The target is a DnaJ domain-containing protein from an unclassified Endozoicomonas.

Target sequence: MTHIAQLLERYNRLLIDPNLSDFKIQGIPGRDEFRKKYKKLVLRIHPDKAGKDKEELFKTIFPICEELMEKL

Starting nanobody, numbered sequentially along the chain: QVQLQESGGGLVQAGGSLRLSCAASGNFFRPPETGWYRQAPGKERELVAGILRSGVTIYADSVKGRFTISRDNAKNTVYLQMNSLKPEDTAVYYCAVRLLVSGRPPRLLRYWGQGTQVTVSS

The two are predicted to dock like this:
């Protein structure tokens, strides 16, 4: 399993909230496709936009998303 | 220790433009997440625009299409271009840097500037 595939598996696994299930990704996305989805996800979970109850998800998923932005 | 210096605030007529600058002191291994926030009297501070380490930008709905955040990594400076200003944009504007420090659990550290006043007259 490639490093990108491992990152996406961890990314998907963190999206436990059913209201965020549309952000899960099958396969390997293009960089622009991921960027658009990531931008929308940040608006939903950033603690200064969405409040503190998403802060733990933000802290854990953010480094994975940033690395995906670098590798894709 | 991170120090932030905002500049570019002032008084402007409705419809006008201002460009805010946030110069960060310190050695950053990678560009940090940086955001512009604003606070009008009696209101909570709100995120206006942010730029992530990757360069992904986010905007509050109230400023989307009018404000643009950008970053110059060589100068450790983040900008907010504010166009089509309205009286409701009147606030103190703060720049902030957010650092995610690895650990169990990871920690979010946030450093604030002192703010710059933006006043939009009708």
């Amino acid at each position: 399993m490639t490093h990108i595939a491992q990152l996406l598996e961890r990314y998907n696994r963190l999206l436990i909230d059913p209201n965020l299930s549309d952000f899960k990704i099958q396969g390997i996305p293009g960089r622009d496709e991921f960027r658009k989805k990531y931008k929308k996800l940040v608006l939903r979970i950033h603690p200064d936009k969405a409040g503190k109850d998403k802060e733990e998800l933000f802290k854990t998923i953010f480094p994975i998303c940033e690395e995906l932005m670098e590798k894709l | 220790q991170v120090q932030l210096q905002e500049s570019g605030g002032g008084l402007v007529q409705a419809g006008g433009s201002l460009r805010l600058s946030c110069a960060a002191s310190g050695n950053f291994f990678r560009p940090p997440e940086t955001g512009w926030y604003r606070q009008a009297p009696g209101k909570e501070r709100e995120l206006v625009a942010g730029i992530l380490r990757s360069g992904v930008t986010i905007y509050a709905d109230s400023v989307k299409g009018r404000f643009t955040i950008s970053r110059d990594n060589a100068k450790n400076t983040v900008y907010l271009q504010m166009n089509s200003l309205k009286p409701e944009d009147t606030a103190v504007y703060y720049c902030a840097v957010r650092l995610l420090v690895s650990g169990r659990p990871p920690r979010l550290l946030r450093y604030w500037g002192q703010g710059t006043q933006v006043t939009v007259s009708s």

Every structure and binding outcome here comes from computation rather than experiment.

## Variant 1

Problem: The binder's L52, in CDR2, rests against target Y38, V42 and F62. Its R110, in CDR3, forms a salt bridge with target D48. What is the binding outcome of L52→I + R110→Q?

Solution: A predicted reduction, with no reliable pose. Either isoleucine's different branching or the lost charge could be responsible.

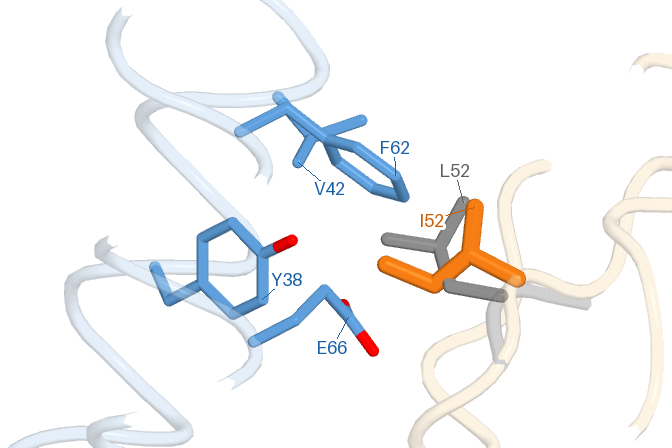
L52→I near target Y38, V42 and F62, with the old side chain gray, the new one orange and target residues blue. These views use one predicted model apiece and draw its polar contacts as dashes; a bond that most other predictions lack is treated as absent in the text.

## Variant 2

Problem: The binder's R53, next to L52, forms a salt bridge with target E66. Would you expect L52→I + R53→E to loosen the starting design's hold?

Solution: Yes, the predicted hold loosens, and the pose is uncertain. Glutamate may repel E66, although isoleucine is again a suspect.

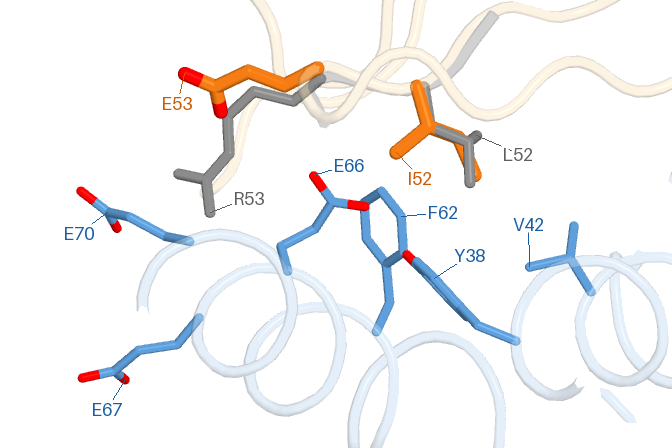
L52→I + R53→E near target Y38, V42, F62 and E66.

## Variant 3

Problem: The binder's E33, in CDR1, hydrogen-bonds to target H46, while R110 pairs with target D48. If we introduce E33→N + R110→K, should the binder improve?

Solution: Yes, improvement is expected. N33 lies against target F62, and K110 preserves the salt bridge. Neither substitution can be credited alone, but both carry forward in the best design so far.

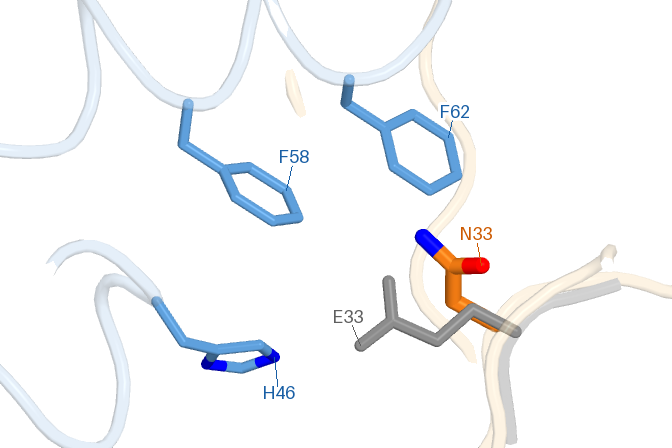
E33→N near target H46, F58 and F62.

## Variant 4

Problem: The binder's L100, in CDR3, touches target K59 and P63. Would L100→F disrupt binding?

Solution: Yes, predicted binding weakens. F100 meets target F62 and P63, while binder L52 loses its contact with F62. The larger ring may crowd its neighbor out.

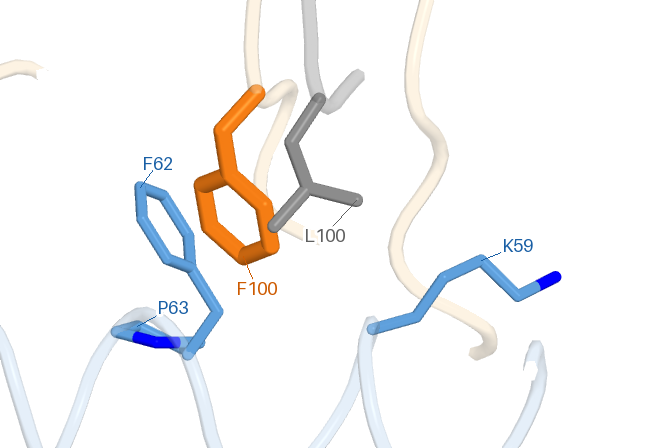
L100→F near target K59, F62 and P63.

## Variant 5

Problem: The binder's L52 sits against target Y38, V42 and F62, and its CDR3 residue L108 against target E55, F58 and K59. How does binding respond to L52→K + L108→Y?

Solution: With a large predicted reduction and no dependable pose. Burying lysine's charge in a hydrophobic patch is probably costly, though tyrosine may contribute.

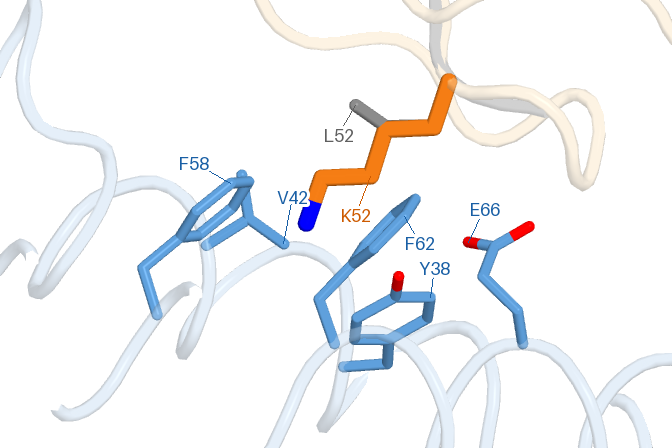
L52→K, overlaid on the earlier pose, near target Y38, V42 and F62.

## Variant 6

Problem: The binder's T57, in CDR2, only grazes target K39, while K110 pairs with target D48. Would you expect T57→S + K110→Y to loosen the hold?

Solution: Yes, it loosens in the model. S57 remains marginal, Y110 touches and hydrogen-bonds to D48, and binder R98 gains a hydrogen bond to target H46. These bonds may not repay the lost salt bridge.

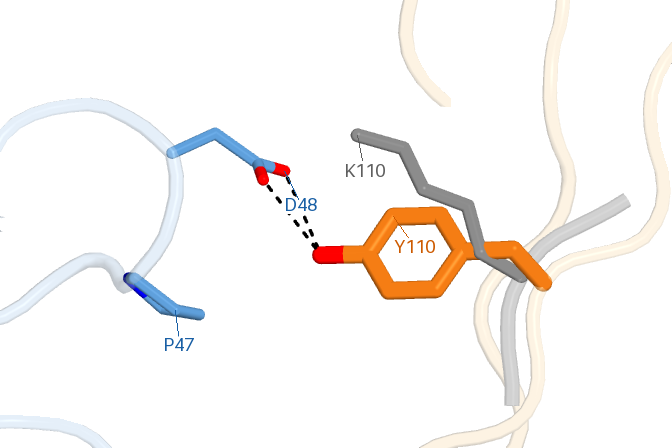
K110→Y near target P47 and D48.

## Variant 7

Problem: The binder's L108 contacts target E55, F58 and K59. If we introduce L108→Y alone, should we expect an improvement?

Solution: No, expect a decline. Y108 keeps F58 and K59 but not E55, and binder L100 loses target P63, suggesting that the ring fits poorly. The drop is smaller than in variant 5, which implicates L52→K there too.

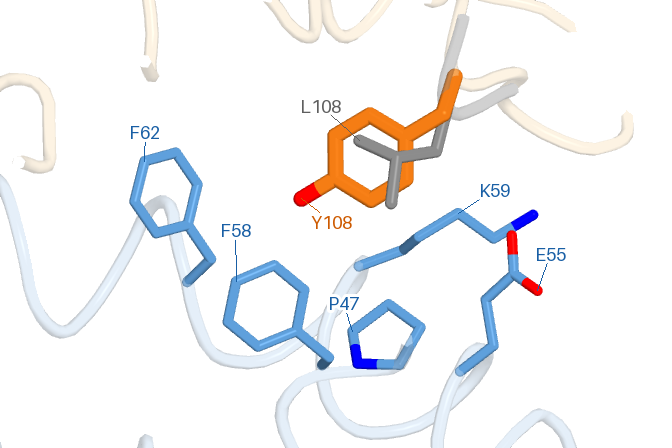
L108→Y near target E55, F58 and K59.

## Variant 8

Problem: The binder's L52 covers target Y38, V42 and F62. Would L52→G disrupt binding?

Solution: Yes, predicted binding is severely disrupted, and no trustworthy pose emerges. Glycine probably leaves the hydrophobic patch unfilled and makes the loop more flexible.

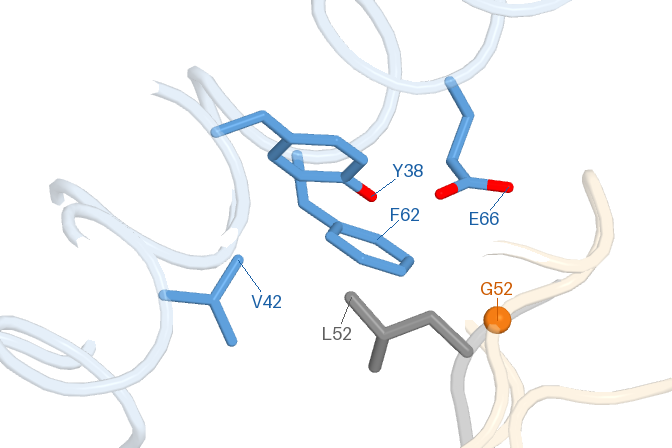
L52→G near target Y38, V42 and F62.

## Variant 9

Problem: The binder's I58, in CDR2, touches target V42, L43 and H46. Its R98, in CDR3, forms a salt bridge with target D48. What is the binding outcome of I58→L + R98→N?

Solution: A predicted reduction. L58 trades H46 for target K39, and N98 scarcely reaches H46 or D48. The weakened grip on that target loop is a plausible cause, though the substitutions cannot be separated.

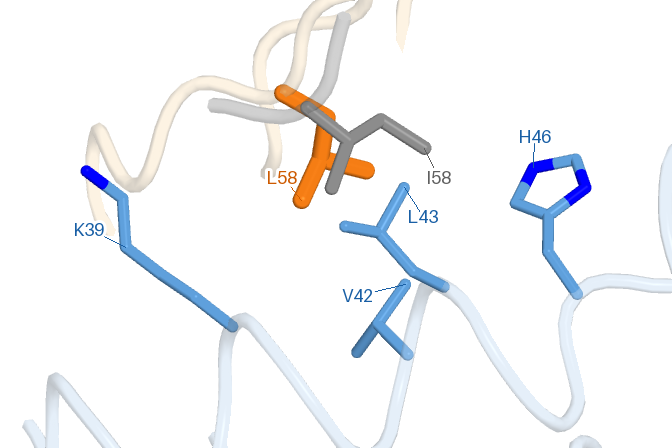
I58→L near target K39, V42, L43 and H46.

## Variant 10

Problem: The binder's L100 lies against target K59 and P63, and K110 pairs with target D48. Would you expect L100→Q + K110→D to loosen the hold?

Solution: Yes, the computed hold loosens greatly, leaving the pose unresolved. Aspartate probably repels D48, and glutamine may be too polar to replace leucine.

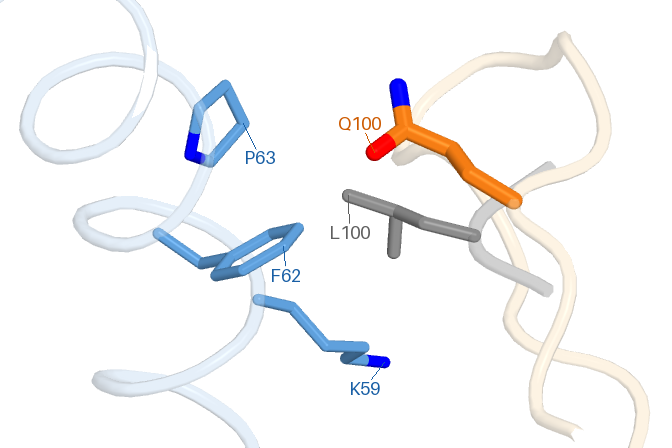
L100→Q, overlaid on the earlier pose, near target K59, F62 and P63.

## Variant 11

Problem: In the best design so far, the binder's R53 touches target E66 without a salt bridge. If we introduce R53→Y, should the binder improve?

Solution: No, expect no meaningful change. Y53 only brushes E66, so arginine's contact seems to add little. R53 stays.

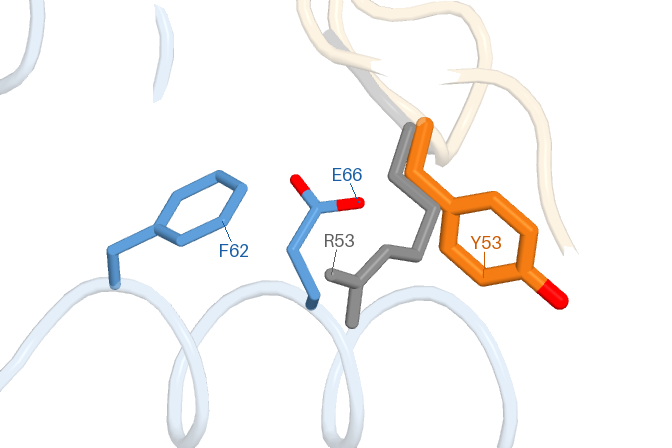
R53→Y near target F62 and E66.

## Variant 12

Problem: The binder's P32, in CDR1, makes no consistent contact with the target. Would P32→V disrupt binding?

Solution: No, it enhances predicted binding and joins the best design so far. The pose shifts, and V32 settles against target F58 and F62. This new hydrophobic contact apparently outweighs binder L52 losing F62 and binder I58 losing target H46.

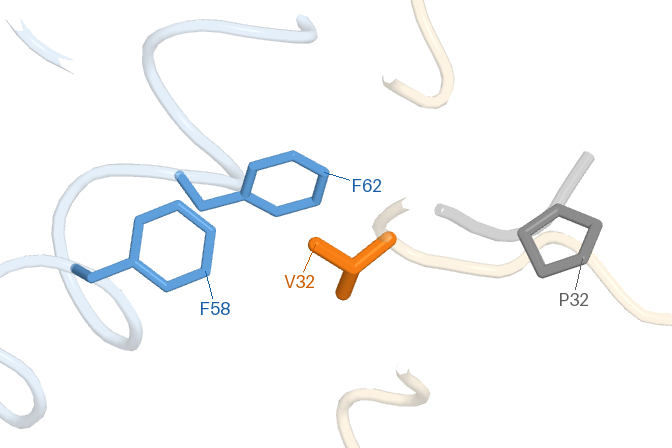
P32→V near target F58 and F62, with the old binder overlaid on the new pose.

## Variant 13

Problem: The binder's V32 touches target F58 and F62, and R98 pairs with target D48. How does binding respond to V32→L + R98→I?

Solution: With a large predicted reduction. The pose shifts, L32 has no stable contact, and I98 meets F62 instead of D48. New contacts appear, including a salt bridge from binder E44 to target K71, but they apparently cannot replace the two lost anchors.

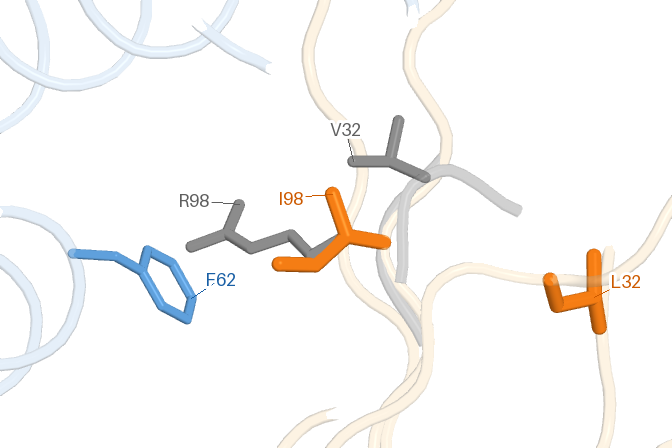
V32→L + R98→I near target F62, with the old binder overlaid on the new pose.

## Variant 14

Problem: The binder's L99, in CDR3, has no lasting contact with the target. Would you expect L99→Y to loosen the hold?

Solution: Yes, the predicted hold loosens sharply, with no credible pose. Target contacts do not explain this, but L99 may support the shape of its own loop.

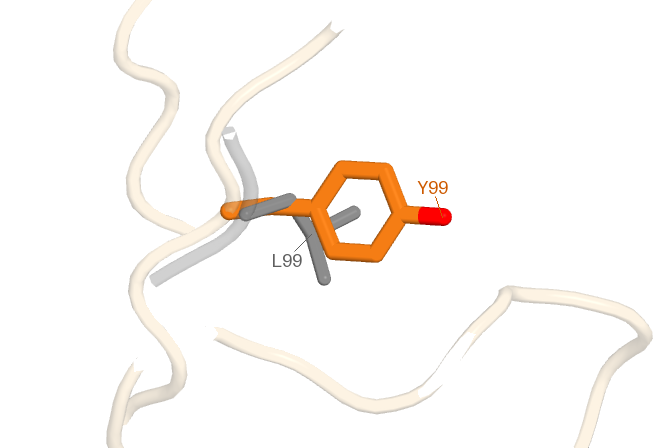
L99→Y, overlaid on the earlier pose, with no target residue close enough to draw.

## Variant 15

Problem: The binder's N33 now hydrogen-bonds to target H46, and R98 pairs with target D48. If we introduce N33→E + R98→Y, should we expect an improvement?

Solution: Yes, improvement is expected, and both substitutions enter the best design so far. In a shifted pose, E33 touches and hydrogen-bonds to H46, while Y98 lies along target P47 and D48 and hydrogen-bonds to D48. Binder L47 and V56 also gain contacts with target H46 and M69, respectively. The pair probably fits the target loop more closely, though neither gets sole credit.

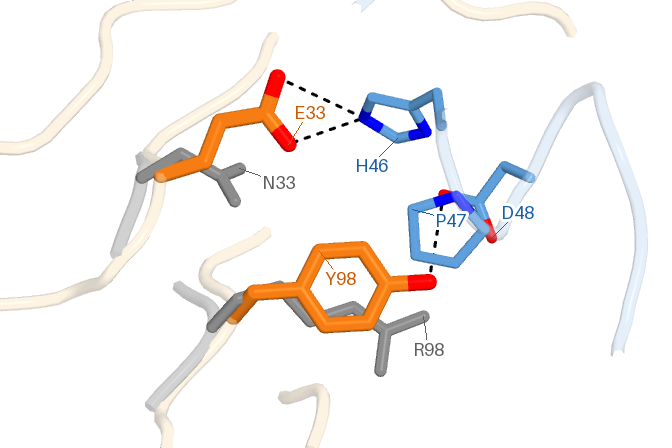
N33→E + R98→Y near target H46, P47 and D48.

## Variant 16

Problem: The binder's E33 rests against target H46 and hydrogen-bonds to it. Would E33→L disrupt binding?

Solution: Yes, modelled binding suffers. L33 makes no consistent contact, and binder Y37 and Y98 lose their hydrogen bonds to target D48. Binder L100 regains target P63 and K110 pairs with target E55, but this seems insufficient. A polar residue at 33 may keep the surrounding network aligned.

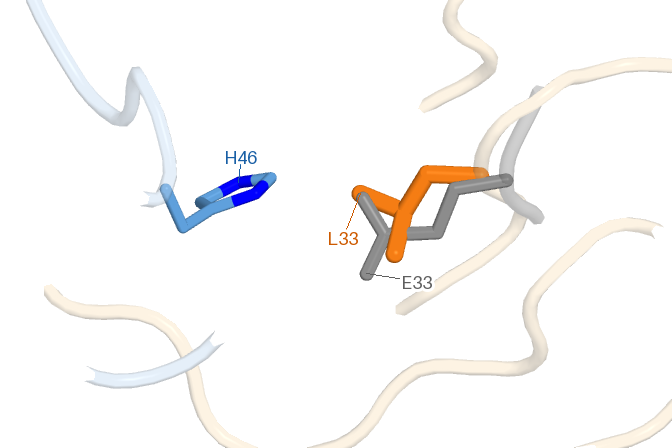
E33→L near target H46.

## Variant 17

Problem: The binder's L52 now touches target Y38 and V42. What is the binding outcome of L52→Y?

Solution: A large predicted reduction. Y52 reaches target V42, F58 and F62 but loses Y38. The ring may be too bulky, intruding on the surface that binder V32 uses.

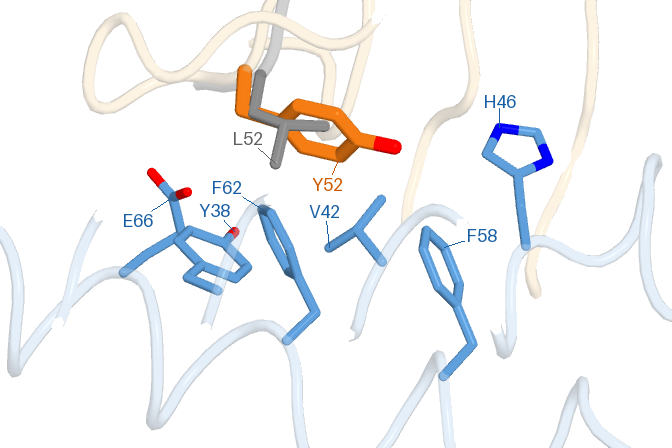
L52→Y near target Y38, V42, F58 and F62.

## What the target favors

The best design overall is variant 15, which differs from the start by P32→V + R98→Y + R110→K. Its modelled interface is confident, and it is predicted to bind far better than the starting nanobody.

Final sequence: QVQLQESGGGLVQAGGSLRLSCAASGNFFRPVETGWYRQAPGKERELVAGILRSGVTIYADSVKGRFTISRDNAKNTVYLQMNSLKPEDTAVYYCAVYLLVSGRPPRLLKYWGQGTQVTVSS

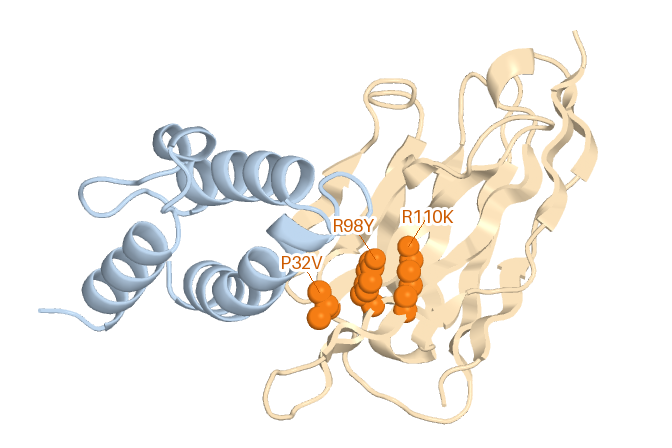
The final complex, with the target pale blue, the binder pale orange and side chains that differ from the start as orange spheres.

On the target's helices, the predictions favor aliphatic side chains of modest size. Binder V32 covers target F58 and F62, L52 covers Y38 and V42, and L100 and L108 lie along K59, with L108 also reaching F58. Binder V56 and I58 extend this surface to target K39, L43 and M69. Binder S54 and the backbone of P106 add hydrogen bonds to target E66 and K59, respectively.

At the target's H46–D48 loop, the predictions favor polar partners. Binder E33 hydrogen-bonds to H46, while D48 receives hydrogen bonds from Y98 and framework Y37 and a salt bridge from K110.

The predictions argue against aromatic rings at binder positions 99, 100 and 108, leucine at 33, and every replacement tried for L52. Variants without a positive charge at 110 also fare worse, although each carries a second substitution. Position 53 tolerates tyrosine, but to no predicted benefit.